Nanobody substitutions and predicted affinity for TraP

TraP is a putative transcriptional regulator from bacteria. The site considered here is a largely helical surface, where a patch of leucines lies beside a glutamate and the exposed backbone of a short loop. All structures and effects on binding are evaluated computationally, not measured.

Target sequence: MKEAVGRRLTLEASRLGLTGTETAAGIGCSRRTWCYYEAGKSCPDAVALARLDKLGFDVLYVITGRRSEAL

Starting nanobody (VHH) sequence: QVQLVESGGGLVQPGGSLRLSCAASGFTFSTYSMRWVRQAPGKGPEWIAVIVAGGYTIRTDSTKGRFTISRDNAKNTLYLQMTSLKPEDTALYYCAKSGGSGEKPGHDYRGPGTQVTVSS

The two are predicted to dock like this:
């Protein structure tokens, strides 16, 4: 579960063209914390997910694998 | 081919303002994140700000909110509004395009840069 969330975080950052440094700055976390999220060693909490949403991450996709606009 | 050409640099006194421009061609500008990076003499590159395709912006803490990134997708142009300039802002400033889906994962395409010099 955490590994799949981490992979989808990496895919979303890549889709948005954001580096790990930029994403960490954008959500107010350390670069190390961001690396942990992507590796599936820890999971973003609801506040971190809300901040990712503001950057343009598809948070439904990150959590569930389903795109919020896919129909 | 991707081309990025910066302009608007120059010599300015401390406390002054400059607006840098980056003219883009050779790709669909509106669909890519764009960023400003600076490199001072004897230092490595320092990321300044990024603007995501959707318009959200992120900037480095080191400029203390004095620099604002923006874009005009109709003109294929990226901007950096710089205010309250300090001598430590002296650097070569360049814009960079993120890699997209299907492109090399390497570093961004970038322009030759425009020099900003802040000195009395």
């Amino acid at each position: 579960m955490k590994e799949a969330v981490g992979r989808r975080l990496t895919l979303e950052a890549s889709r948005l063209g954001l580096t790990g440094t930029e994403t960490a700055a954008g959500i107010g976390c350390s670069r190390r914390t961001w690396c942990y999220y992507e590796a599936g060693k820890s999971c973003p909490d609801a506040v971190a997910l809300a901040r990712l949403d503001k950057l343009g991450f598809d948070v439904l996709y990150v959590i569930t694998g389903r795109r919020s606009e896919a129909l | 081919q991707v081309q990025l050409v910066e302009s608007g640099g120059g010599l300015v006194q401390p406390g002054g303002s400059l607006r840098l421009s980056c003219a883009a061609s050779g790709f669909t500008f509106s669909t890519y994140s764009m960023r400003w990076v600076r490199q001072a003499p004897g230092k490595g590159p320092e990321w300044i700000a990024v603007i995501v395709a959707g318009g959200y912006t992120i900037r480095t803490d080191s400029t203390k909110g004095r620099f604002t990134i923006s874009r005009d997708n109709a003109k294929n142009t990226l901007y950096l509004q710089m205010t309250s300039l300090k001598p430590e802002d002296t650097a070569l400033y360049y814009c960079a395009k993120s890699g997209g889906s299907g492109e090399k994962p390497g570093h961004d395409y970038r322009g030759p840069g425009t020099q900003v010099t802040v000195s009395s």

Residues are numbered sequentially along each chain, not by an antibody scheme. In the starting complex, nanobody CDR1 makes polar contacts with target L16, G17 and E22, while CDR2 covers a nonpolar patch that includes target L16, L18, A25 and L55. Framework W47 lies against target E22 and A25 and hydrogen bonds to E22, and S98 in CDR3 rests on target G17. Each design is made from and compared with the baseline, the best sequence up to that point.

Design 1 carries V52Y, at a CDR2 valine that sits against target L16 and L18. Predicted affinity decreases, and the starting sequence remains the baseline. The variant cannot be placed reliably on the target, so its contacts are unknown, but a tyrosine ring is plausibly too large for the space beside the leucines.

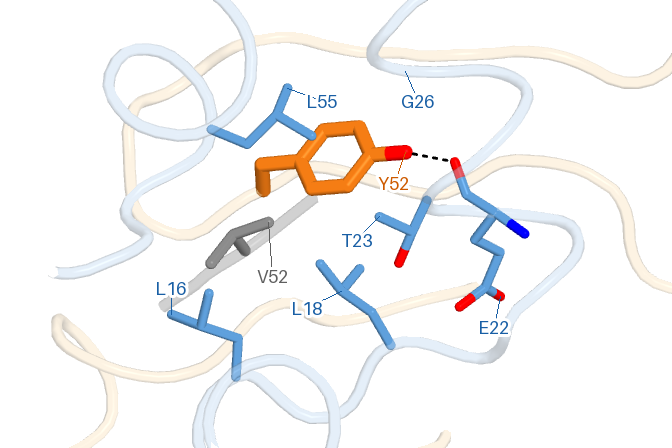
Nanobody V52Y near target L16, L18 and L55, with the old side chain in gray, the new one in orange and target residues in blue. Here and below, any dashes link polar atoms that lie close in one sampled model; a bond that most other predictions lack is treated as absent in the text.

Design 2 introduces G54N in CDR2, where the glycine has no consistent contact with the target. Predicted affinity rises, and G54N enters the baseline. The asparagine only grazes target K54, L55 and G56, and the nanobody shifts on the site. The gain may come from this repositioning as much as from such light contacts.

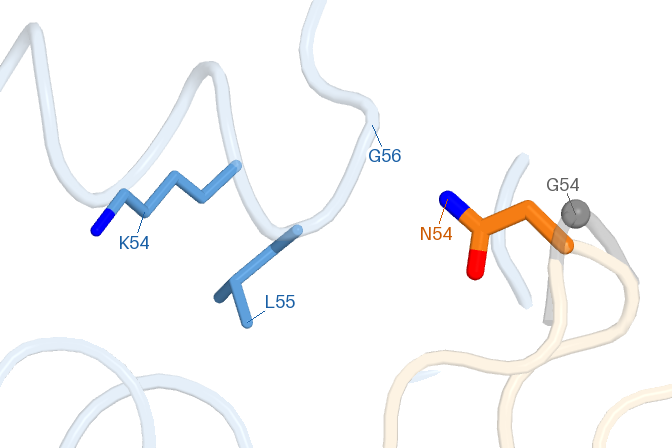
Nanobody G54N with target K54, L55 and G56.

In design 3, I58Y replaces a CDR2 isoleucine that lies across target A25, G26 and L55. Predicted affinity falls sharply, and the isoleucine stays. The model yields no dependable binding orientation. Alanine and glycine let a partner come very close to the target helix, which may leave no room for a long aromatic side chain.

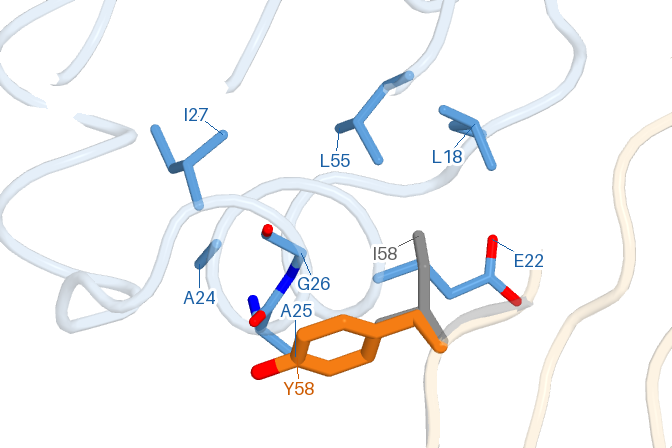
Nanobody I58Y, overlaid on the earlier design's pose, near target A25, G26 and L55.

Design 4 tests R35T in CDR1. The arginine forms a salt bridge with target E22 and a hydrogen bond to the backbone of target G17. A large decrease in predicted affinity follows, so the baseline keeps R35. Threonine still hydrogen bonds to E22, but the salt bridge and backbone bond are gone, as is the hydrogen bond from nanobody W47 to E22. A short, neutral side chain apparently cannot sustain the polar network around the glutamate.

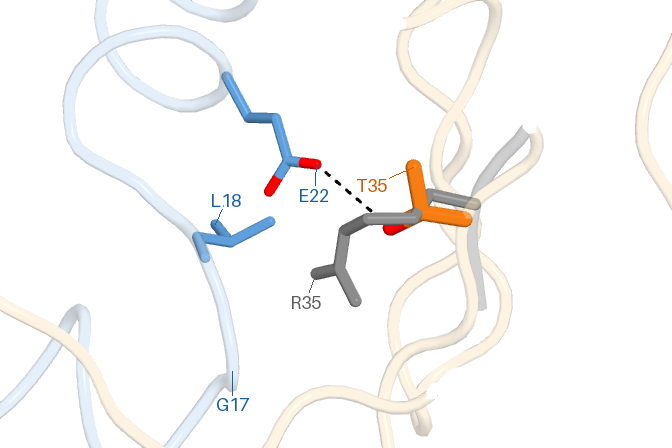
Nanobody R35T with target G17, L18 and E22.

Design 5, I58K, returns to the isoleucine that contacts target A25, G26 and L55. Predicted affinity decreases steeply, and the substitution is dropped. The bound arrangement is uncertain, but a likely cost is burying a charged amine against a nonpolar surface.

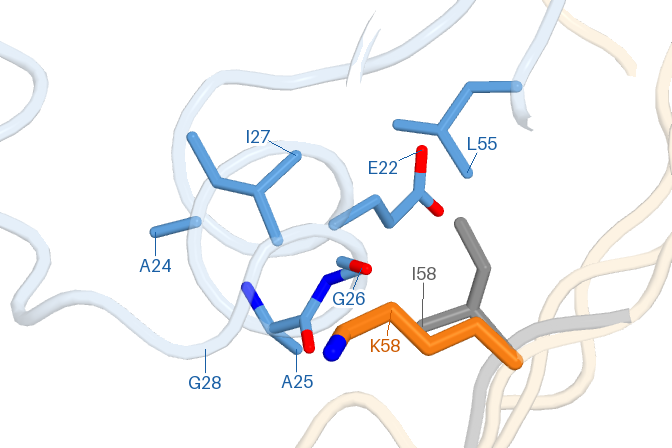
Nanobody I58K, superposed on the earlier design's pose, near target E22, A25, G26 and L55.

Design 6 makes the substitution V50H, at a CDR2 valine in contact with target L18 and E22. Predicted affinity falls far below the baseline, which is retained. No trustworthy complex emerges. Although histidine could in principle pair with a glutamate, its larger, polar ring probably fits poorly where valine meets the leucine.

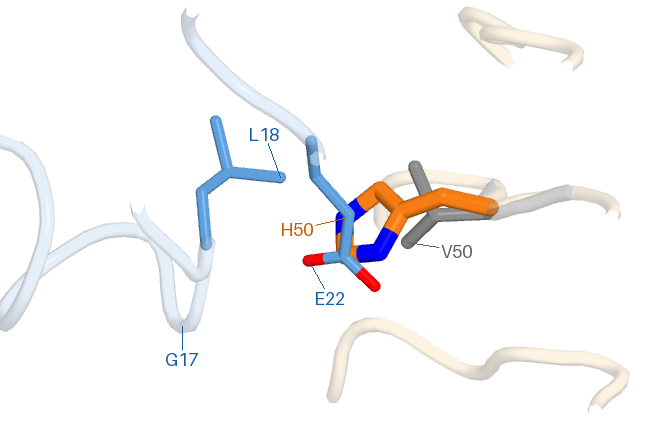
Nanobody V50H, laid onto the earlier design's pose, with target G17, L18 and E22.

Design 7 applies I58M to the side chain resting on target A25, G26 and L55. The result is a large fall in predicted affinity, and I58 is kept. The variant's placement is unresolved. Because methionine is nonpolar and similar in volume, hydrophobicity alone seems insufficient here. Tyrosine, lysine and methionine all reach farther than isoleucine and lack its β-branch, which suggests that a compact shape matters.

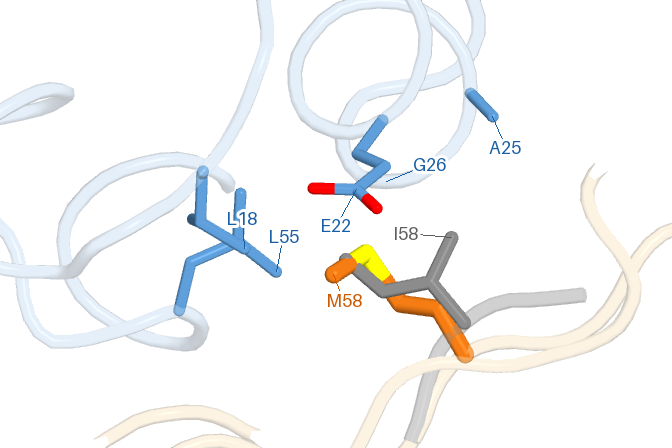
Nanobody I58M with target L18, A25, G26 and L55.

Design 8 places G106L in CDR3, at a glycine without any persistent target contact. Predicted affinity is essentially unchanged, and the substitution is not carried forward. The leucine also finds no lasting partner, so its added nonpolar surface presumably has nothing to cover.

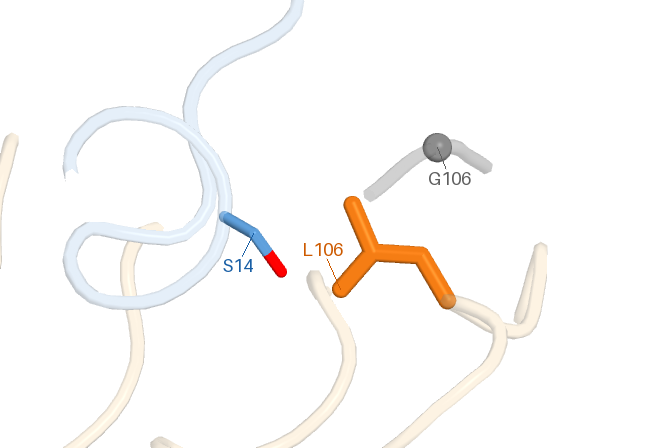
Nanobody G106L, with the old binder laid onto the new pose, shown with target S14.

In design 9, S33M replaces the CDR1 serine that hydrogen bonds to the backbone of target L16. Predicted affinity decreases greatly, leaving the baseline as it is. The methionine's contacts cannot be assigned with confidence. It lacks the hydroxyl and probably also crowds a position close to the target main chain.

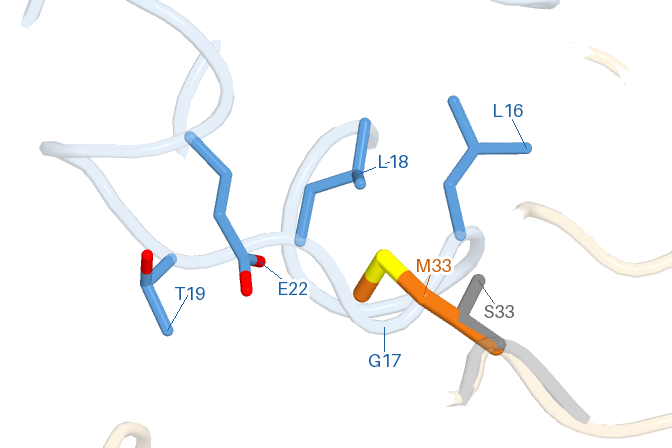
Nanobody S33M, overlaid on the earlier design's pose, near target L16, G17 and L18.

Design 10 carries V50Y, at the valine that meets target L18 and E22. Predicted affinity falls steeply, and V50 remains. The model does not settle on a convincing complex. Together with V50H, this suggests that the position accommodates a small aliphatic group much more readily than a ring.

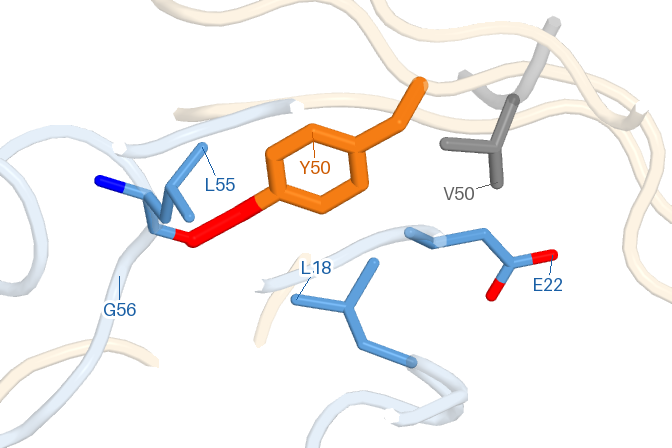
Nanobody V50Y with target L18, E22, L55 and G56.

Design 11 tests S33G, removing the side chain from the serine bonded to the target L16 backbone. Predicted affinity decreases, and the serine is retained. Glycine makes no stable contact with the target. Since it cannot cause crowding, the loss suggests that the hydrogen bond has value of its own, and the larger loss with methionine may reflect an added penalty for bulk.

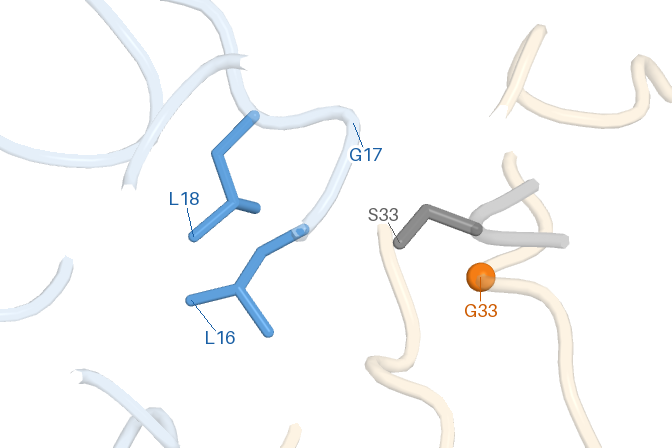
Nanobody S33G with target L16, G17 and L18.

Design 12 introduces A53R, at a CDR2 alanine that does not consistently reach the target. Predicted affinity increases, and the baseline becomes A53R+G54N. The arginine hydrogen bonds to the backbone of target R15 and lies along target L16. Its length probably explains the benefit, as the aliphatic stem can cover the leucine while the tip offers a donor to the main chain.

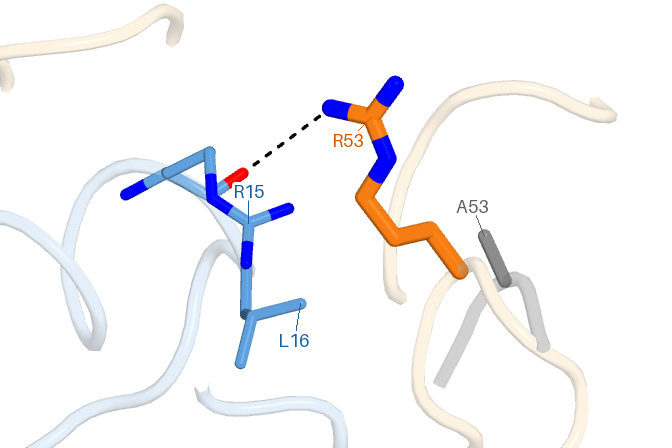
Nanobody A53R with target R15 and L16.

In design 13, Y56V replaces a CDR2 tyrosine that leans on target K54 and L55. Predicted affinity rises, making A53R+G54N+Y56V the baseline. Valine keeps the L55 contact and gives up K54, while nanobody S33 gains a contact with target G17. The smaller side chain may allow the nanobody to seat more closely against the target loop.

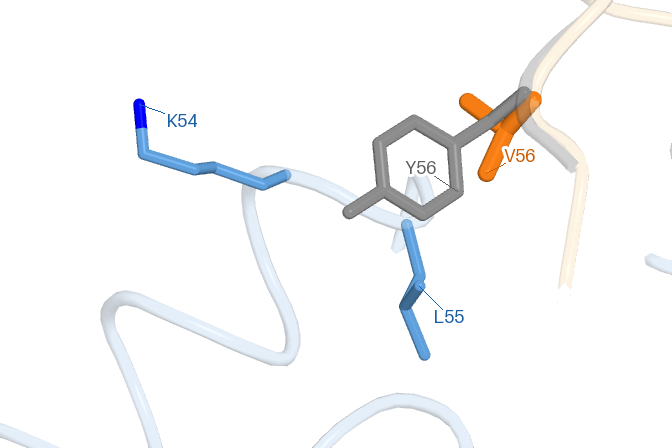
Nanobody Y56V with target K54 and L55.

Design 14 applies S33Q to the serine, which now touches target G17 as well as bonding to the L16 backbone. Predicted affinity falls sharply, and the baseline stands. No reliable binding geometry is obtained. Glutamine can form hydrogen bonds, so polarity alone appears inadequate; like methionine, it is probably too long for this position.

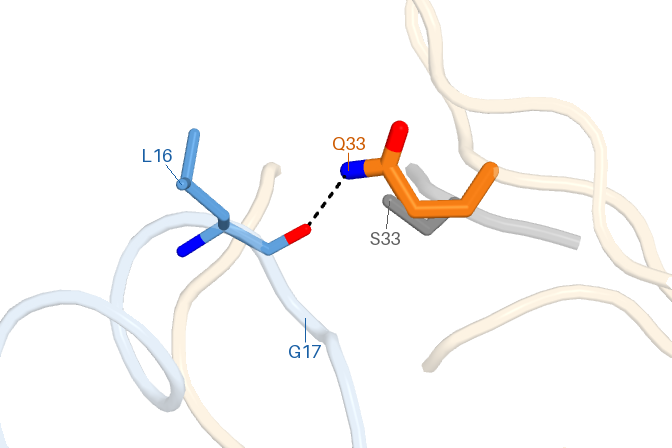
Nanobody S33Q with target L16 and G17.

Design 15 carries S101Y, at a CDR3 serine that just brushes target R15. Predicted affinity holds about level, and S101 is kept. The tyrosine makes fuller contact with R15, but the contacts do not explain why this brings no gain.

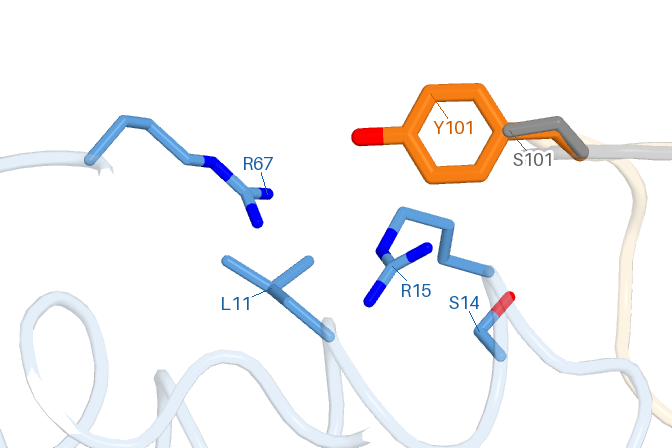
Nanobody S101Y with target L11, S14, R15 and R67.

Design 16 repeats V52Y on the current baseline, where the valine still contacts target L16 and L18. Predicted affinity decreases by a wide margin, and the valine stays. As in design 1, the variant has no well-defined placement. The nearby CDR2 substitutions do not appear to have made room for a ring.

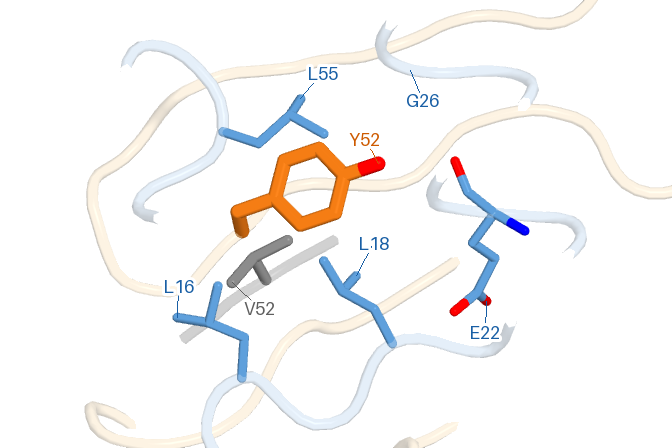
Nanobody V52Y with target L16, L18, E22, G26 and L55.

The best design overall is design 13, A53R+G54N+Y56V. Its predicted affinity is far above that of the starting nanobody, and its interface is modelled with moderate confidence.

Final nanobody sequence: QVQLVESGGGLVQPGGSLRLSCAASGFTFSTYSMRWVRQAPGKGPEWIAVIVRNGVTIRTDSTKGRFTISRDNAKNTLYLQMTSLKPEDTALYYCAKSGGSGEKPGHDYRGPGTQVTVSS

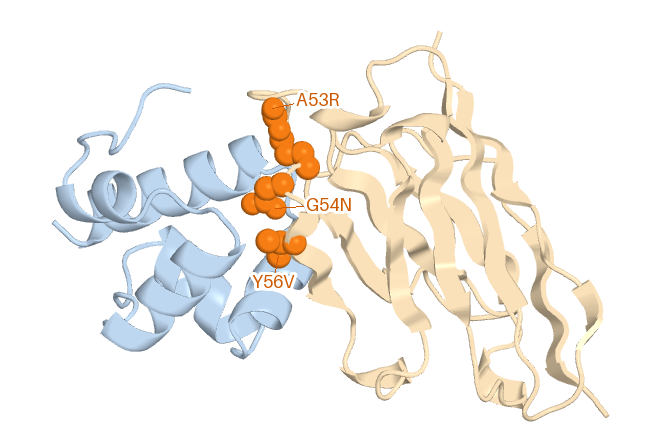
The whole final complex, with the target in pale blue, the nanobody in pale orange and the side chains that differ from the start as orange spheres.

In this complex, nanobody N54 hydrogen bonds to the backbone of target L55, the backbone of nanobody E103 hydrogen bonds to target S14, and nanobody W47 also reaches target T21. The contacts made by nanobody R53 in design 12 are not among those seen in the final interface, so its role there is less certain.

Against this site, the predictions favor a binder with compact, branched, nonpolar side chains over the leucine patch and the adjoining helix: V50 and V52 around target L18, V56 on target L55, and I58 across target A25, G26 and L55. Beside these, they favor polar groups of matched length, namely a short hydroxyl at nanobody position 33 for the target L16 backbone and an arginine at 35 linking target E22 with the G17 backbone. Nanobody W47 also engages E22, although no substitution tests it. Positions 53 and 54 have room for larger side chains, with arginine and asparagine preferred to alanine and glycine. The predictions disfavor rings at 50 or 52, longer side chains at 58, enlarging or removing the side chain at 33, and exchanging the arginine at 35 for a short, neutral residue. Added bulk at CDR3 positions 101 and 106 brings no predicted benefit.